Mutating a minibinder against a Burkholderiaceae DUF1266 domain-containing protein

Target sequence: MSGPVYFVACKNMKKVDREAVLSDPDYDETRYVVTKSSPDCPSMTEGMEKDAMYQFDESNWYRVADRWWAYVDWVVKLSNLVGLDGDIPEQDSTVAFRDIFRYARNNYGTYGPVVSKKLADDFALWDERARTLGDEDFYYYYGMVRDMFEMAAEGGACWLQSW

Starting binder, 82 residues: MSFFEEFLERLQEAYQNRDLEAFREAIEYFPEENGFDSEDDFIDFFNSEDGAEEFFDLLFELFQYDDEFKDFFLDLMDDFFP

The two are predicted to dock like this:
């Protein structure tokens, strides 16, 4: 049965020697992320090296929706906020939250620091408009996703962890 | 036609016909009809890279163009998967 949608975000990650880490008897997978890229979404991981492993000491779990279909509804509401007319924006589009609309369907890949910084800036710019819509549930999750990308924007990453 | 696309078409058709029993039957039996042994197996496929992208794309399009279906879908899915 589907459950709450959680992402993990980390900050201040540092590239490490993957073979050395995996051979360490004290290896703790919860302190590392390996870049996960999708052929359809190559810019999603910008700022990270393909197949590289990164260590982080700071991370958080972010509940971005109660169910996957509620997450889809949240993304639709976000598209309505910015006036997006149904189509997924092209990579060179200047529409706010472009990379959410381009990558939200991707449940495998890693959001790198470059797209996370751009998204964090979009969340900051649009916060007052999101709040004044009067949709309390939308704005609650707006804050969760904003906080997630703000953390990842600090030299980190975020990715889907469970659902 | 993918089976997520078939699933959503069955739900839309049931909604358009106001056939609540057909809607509930699609939700209850679609996983078994498509070779999934359990809801957990269906959800694992849903969470796969291919399944999640296609299901998201189909729902995203439908939710943008049919607010009545969206509200109906969300209400019933919350009832079936509390």
């Amino acid at each position: 049965m589907s459950g709450p949608v959680y992402f993990v975000a980390c900050k201040n990650m540092k590239k490490v020697d993957r073979e050395a880490v995996l051979s360490d008897p004290d290896y703790d997978e919860t302190r590392y992320v390996v870049t996960k890229s999708s052929p359809d979404c190559p810019s999603m991981t910008e700022g990270m090296e393909k197949d590289a492993m990164y260590q982080f000491d700071e991370s958080n779990w972010y509940r971005v929706a109660d169910r996957w279909w509620a997450y889809v509804d949240w993304v639709v509401k976000l598209s309505n906020l910015v006036g997006l007319d149904g189509d997924i924006p092209e990579q060179d589009s200047t529409v706010a939250f472009r990379d959410i609309f381009r990558y939200a369907r991707n449940n495998y890949g890693t959001y790198g620091p470059v797209v996370s910084k751009k998204l964090a800036d979009d969340f900051a710019l649009w916060d007052e408009r999101a709040r004044t819509l009067g949709d309390e549930d939308f704005y609650y999750y707006y804050g969760m996703v904003r906080d997630m990308f703000e953390m990842a924007a600090e030299g980190g990453a975020c990715w889907l962890q469970s659902w | 036609m993918s089976f997520f696309e078939e699933f959503l078409e069955r739900l839309q058709e049931a909604y358009q016909n106001r056939d609540l029993e057909a809607f509930r039957e699609a939700i209850e039996y679609f996983p078994e009809e498509n070779g999934f042994d359990s809801e957990d197996d269906f959800i694992d496929f849903f969470n796969s890279e291919d399944g999640a992208e296609e299901f998201f794309d189909l729902l995203f399009e439908l939710f943008q163009y049919d607010d009545e279906f969206k509200d109906f879908f969300l209400d019933l899915m919350d009832d079936f998967f509390p």

The target offers a helical surface of aromatic and aliphatic residues (Trp68, Trp69, Val72, Val75, Val76), with charged Arg67, Asp73 and Arg105 nearby. The binder meets it mainly with helices 3, 4 and 5. Every structure and outcome here comes from comparing computed models, and nothing is measured. Residues belong to the binder unless marked as the target's, and the starting design is the first running best.

1. Evaluate F46Y+F55Y+F60A+F81M: better binder, worse binder, or equivalent? Prediction: a far worse binder. Phe46 and Phe55 lie against target Trp68, Phe60 against target Val75 and Val76, and Phe81 against target Trp69. Adding hydroxyls and removing rings may spoil this packing, but the variant cannot be placed reliably.

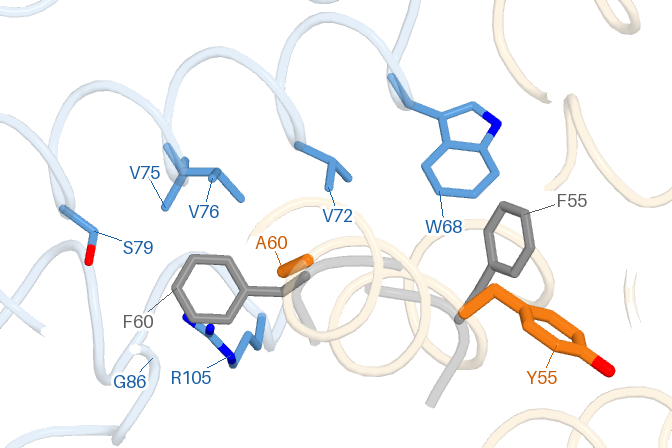
F60A and F55Y near target Trp68, Val75 and Val76, with old side chains gray, new ones orange and target residues blue. The close-ups each come from a single predicted structure, whose polar contacts are dashed; the description keeps to bonds found in a majority of the models.

2. What's the binding outcome of F81L? Prediction: a reduction. Phe81, in the terminal loop, touches target Trp69 while its backbone hydrogen-bonds to target Arg67. Leucine leaves the docking uncertain, which suggests that the ring helps anchor this design.

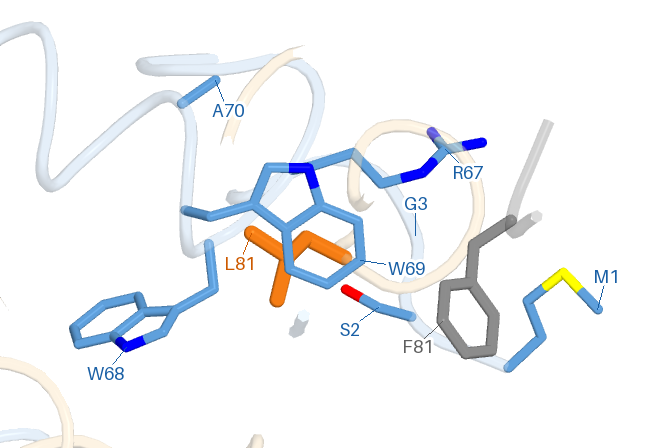
F81L overlaid on the earlier pose, near target Arg67 and Trp69.

3. Is binding lost with E49D+F60L+K70M+F73Y? Prediction: yes, it declines sharply. Methionine cannot keep the salt bridge from Lys70 to target Asp73, and the other mutations alter residues touching target Tyr108, Val75, Val76 and Trp69. Without a dependable complex, the cause stays open.

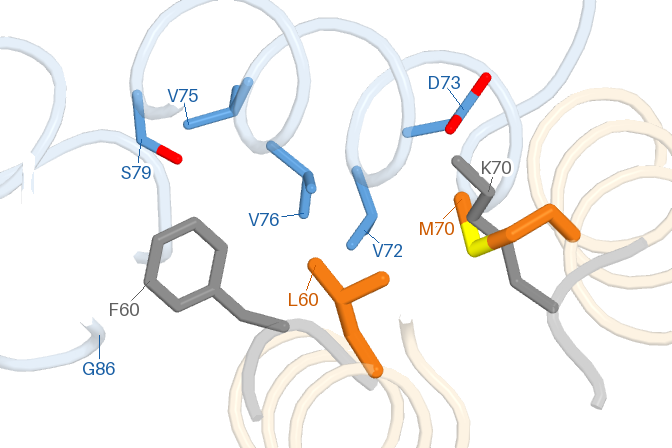
F60L and K70M overlaid on the earlier pose, near target Asp73, Val75 and Val76.

4. Is A52F+F56I+F73G+F81Y better, worse, or equivalent? Prediction: far worse. Phe56 on helix 4 nestles among target Trp68, Tyr71, Val72, Val75, Ala104 and Arg105. Isoleucine may underfill that space, while glycine removes a ring from target Trp69 and may loosen helix 5. No clear binding mode emerges.

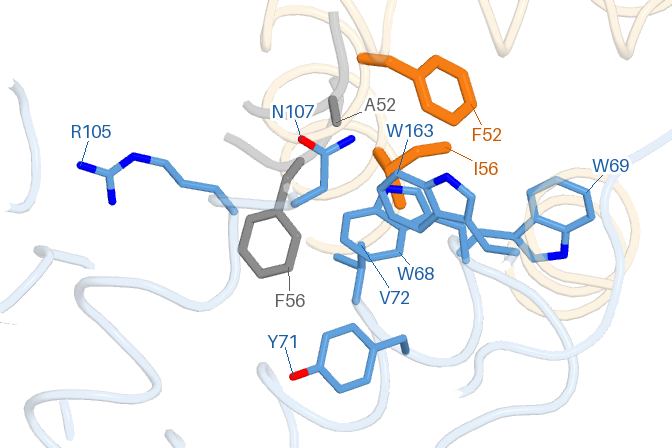
F56I and A52F overlaid on the earlier pose, near target Trp68, Val72 and Trp163.

5. What does N47R+E49K+F81K do to binding? Prediction: a large reduction. The original residues touch target Trp163, Tyr108 and Trp69, respectively. Added positive charge may suit an arginine-flanked site poorly, though the placement is too uncertain to tell.

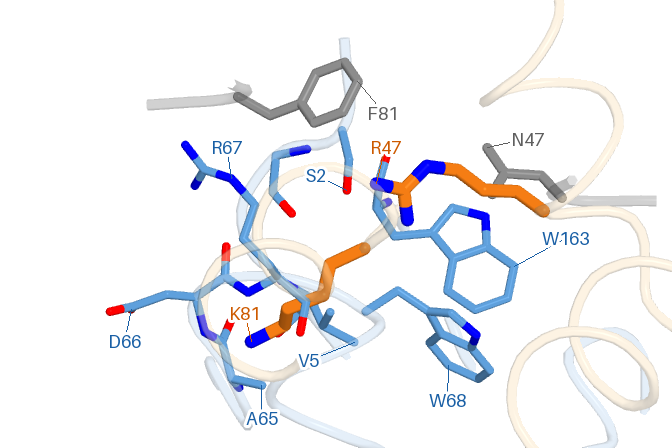
F81K and N47R overlaid on the earlier pose, near target Arg67 and Trp163.

6. Is binding lost with E49Q+F60K+F81W? Prediction: yes, it falls steeply. Lysine brings a charge where Phe60 covers target Val75 and Val76. That is plausibly costly, but it is not tested alone, and the variant finds no settled position.

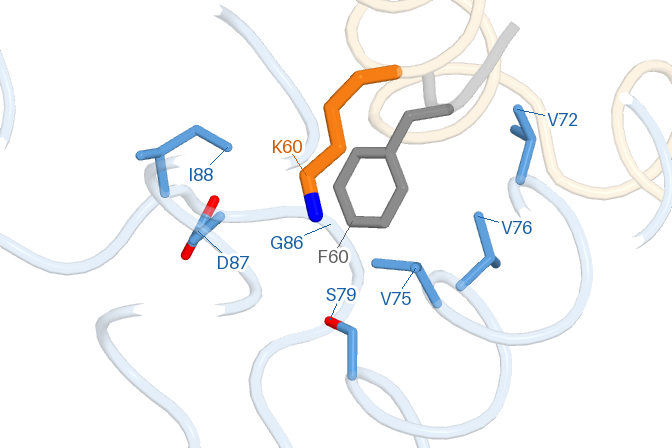
F60K near target Val72, Val75 and Val76.

7. Evaluate F7Y+A52F+Q64K: better, worse, or equivalent? Prediction: a far better binder. Ala52 touches only target Trp163, whereas Phe52 also reaches target Trp68, Arg105 and Asn107. Lys64 keeps glutamine's hydrogen bond to target Ser79 and adds bonds to target Asn80 and the target Leu84 backbone, oxygen acceptors that suit an ammonium group. Tyr7 makes no lasting contact. The credit cannot be divided, and all three mutations enter the running best.

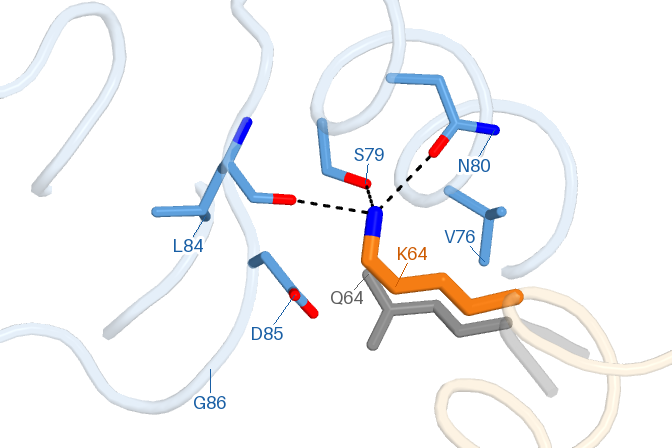
Q64K near target Ser79, Asn80 and Leu84.

8. What's the outcome of S48L+F56L+L59Y+P82D? Prediction: a large reduction in binding. Ser48 and Pro82 only graze the target, while Phe56 is well embedded and Leu59 rests on target Trp68. The two helix 4 mutations are therefore likelier causes, although the new contacts cannot be read reliably.

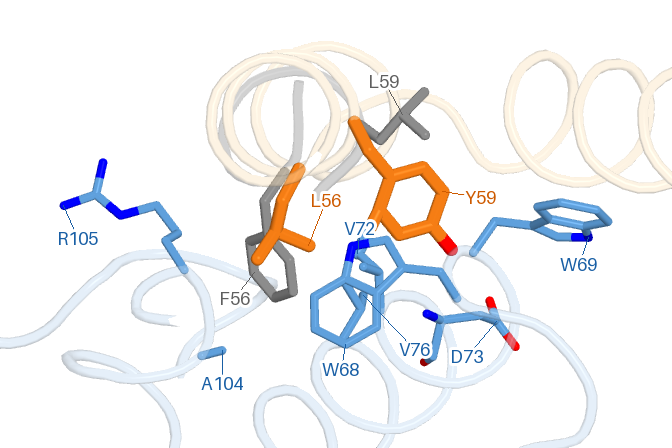
F56L and L59Y near target Trp68, Val72 and Arg105.

9. Is binding lost with R18G+F46L+F52M+F56T? Prediction: yes, it declines. Three interface rings disappear and the binder shifts. Leu46 and Met52 now meet target Met1, while Thr56 hydrogen-bonds to target Trp68 but gives up most of Phe56's packing. The new contacts apparently do not compensate.

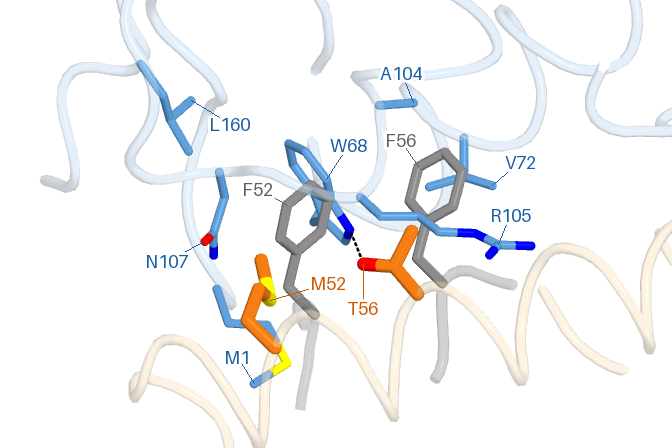
F52M and F56T near target Met1, Trp68 and Arg105.

10. Does L74F make a better, worse, or equivalent binder? Prediction: a better one. Leu74 on helix 5 only brushes the target in the running best, but phenylalanine settles against target Trp69 and Ala70. Phe63 also gains contact with target Trp69, while Phe55 leaves target Trp68. The larger ring probably closes a gap, and it joins the running best.

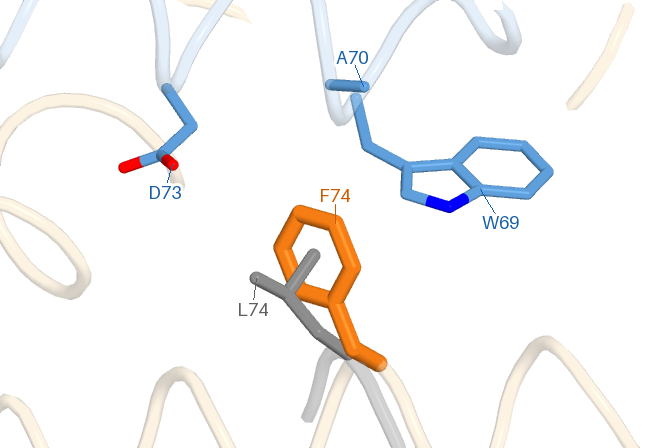
L74F near target Trp69, Ala70 and Asp73.

11. What's the binding outcome of G51M+E53K+F56A? Prediction: a large reduction. Met51 has no stable partner, and Lys53 reaches target Tyr108. Ala56 surrenders the ring's packing against target Tyr71, Val72, Ala104 and Arg105, probably leaving a hollow.

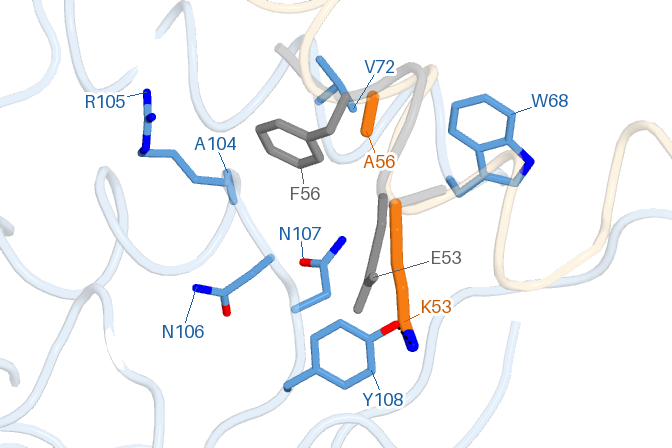
F56A and E53K near target Val72, Arg105 and Tyr108.

12. Is binding lost with D44Y+N47E+F60L+F73W? Prediction: yes, it drops sharply. Tyr44 stays clear of the target and Trp73 still meets target Trp69. However, Glu47 lacks asparagine's hydrogen bond to target Trp68, Leu60 merely skims the target valines, and Lys64 loses its bonds to target Ser79 and Asn80. Any of these losses may contribute.

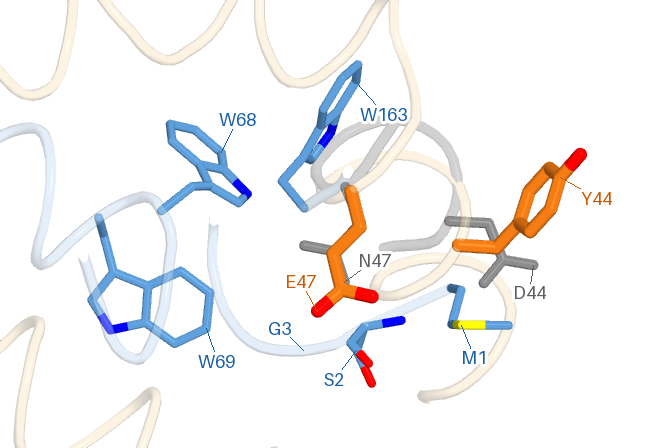
N47E and D44Y near target Ser2, Trp68 and Trp163.

13. Evaluate F56A alone: better, worse, or equivalent? Prediction: a far worse binder. A methyl group scarcely reaches target Val72 and Arg105, which the ring covers. Phe60 picks up target Val72, but Lys64 leaves target Val76. Losing this ring is thus damaging by itself, and could account for trial 11.

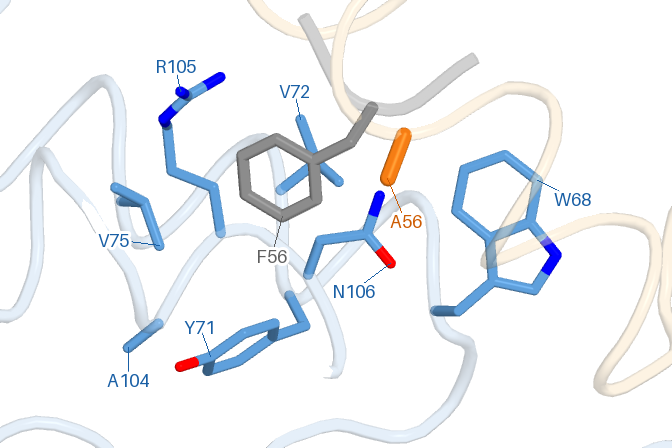
F56A near target Tyr71, Val72, Ala104 and Arg105.

14. What does N47T+F56W+D57G+L59M do to binding? Prediction: a reduction. Trp56 fits against target Val72, Val75 and Ala104, and Met59 keeps target Trp68. Gly57 forfeits the salt bridge to target Arg105, and Thr47 the hydrogen bonds to target Ser2 and Trp68. Tryptophan is therefore not necessarily the cause.

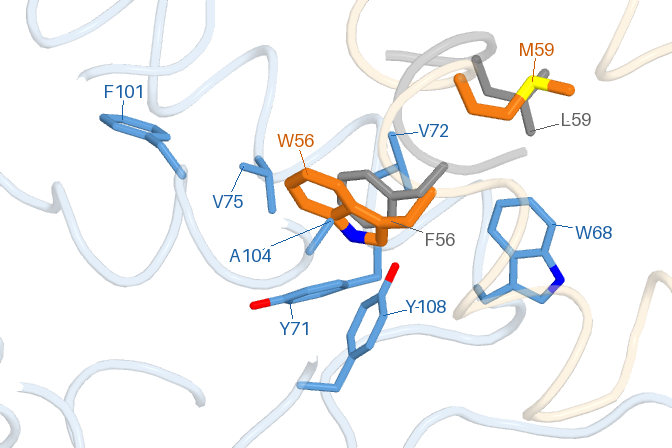
F56W and L59M near target Trp68, Val72 and Ala104.

15. Is binding lost with F46L+S48P+F56A? Prediction: yes, it declines greatly. Leu46 gives up Phe46's close fit to target Trp68 and Trp69, and Ala56 retains only target Arg105. A new backbone hydrogen bond from Pro48 to target Asn107 brings no rescue.

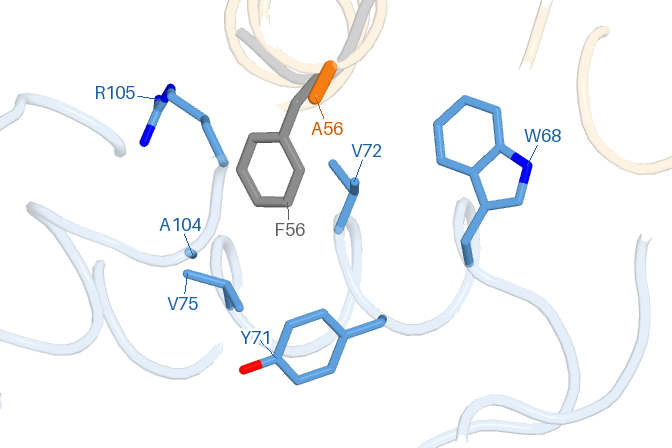
F56A near target Trp68, Val72 and Arg105.

16. Is L59Y better, worse, or equivalent? Prediction: far worse. Leu59 touches target Trp68, and tyrosine adds target Trp69 and Val72. Yet Lys64 parts from target Val76, Ser79 and Asn80. The bulkier side chain may lever helix 4 away, trading those interactions for local ones.

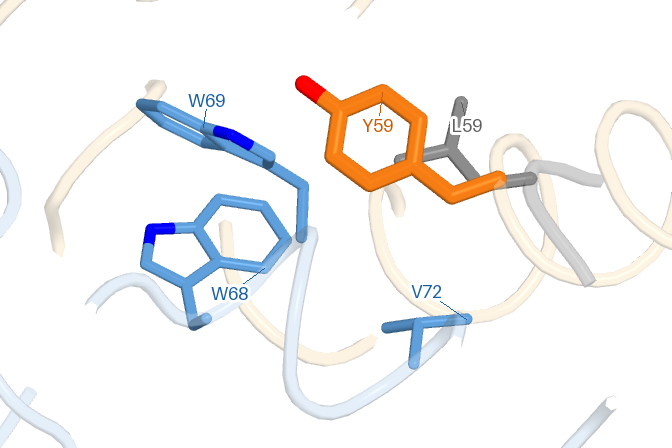
L59Y near target Trp68, Trp69 and Val72.

17. What's the binding outcome of Q16E+P31V+G51M+F52A? Prediction: an improvement. Glu16, Val31 and Met51 make no persistent contact, and Ala52 abandons broad packing that includes target Trp68 and Trp163, so these residues' contacts do not explain the gain. The binder repositions, however: Phe46 leaves target Trp68 and Trp69, while Glu39 engages target Met1 and Ser2. That rearrangement may be responsible, and all four mutations are kept.

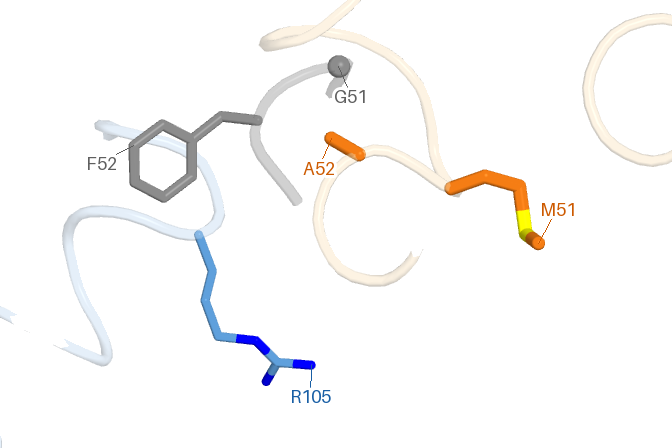
F52A and G51M near target Arg105, with the old binder overlaid on the new pose.

The overall best comes from trial 17 and is predicted to bind far better than the start. It carries F7Y+Q16E+P31V+G51M+Q64K+L74F, with position 52 back at alanine.

Final binder: MSFFEEYLERLQEAYENRDLEAFREAIEYFVEENGFDSEDDFIDFFNSEDMAEEFFDLLFELFKYDDEFKDFFFDLMDDFFP

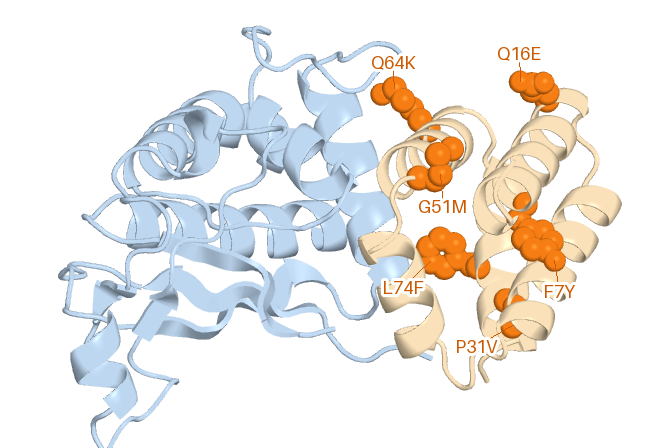
The final complex, with the target pale blue, the binder pale orange and side chains that differ from the start as orange spheres.

So what does this target want? The predictions favor an aromatic face on helix 4, most clearly Phe56 against target Val72, Ala104 and Arg105, with Phe60 and Phe63 over the target valines. On helix 5 they favor phenylalanine over leucine at 74, joining Phe73 and Met77 around target Trp69. The same preference holds at 81, at least in the starting design. Position 52 needs no ring in the final arrangement.

Around this core, the favored models have Lys64 hydrogen-bonding to target Ser79, Asn80 and Leu84. They also pair Asp57 with target Arg105, Lys70 with target Asp73, and Glu39 and Asp78 with target Arg67, although no trial isolates these polar contacts. The predictions argue against shrinking Phe56, putting tyrosine at 59, or gaining contacts elsewhere at the price of displacing Lys64.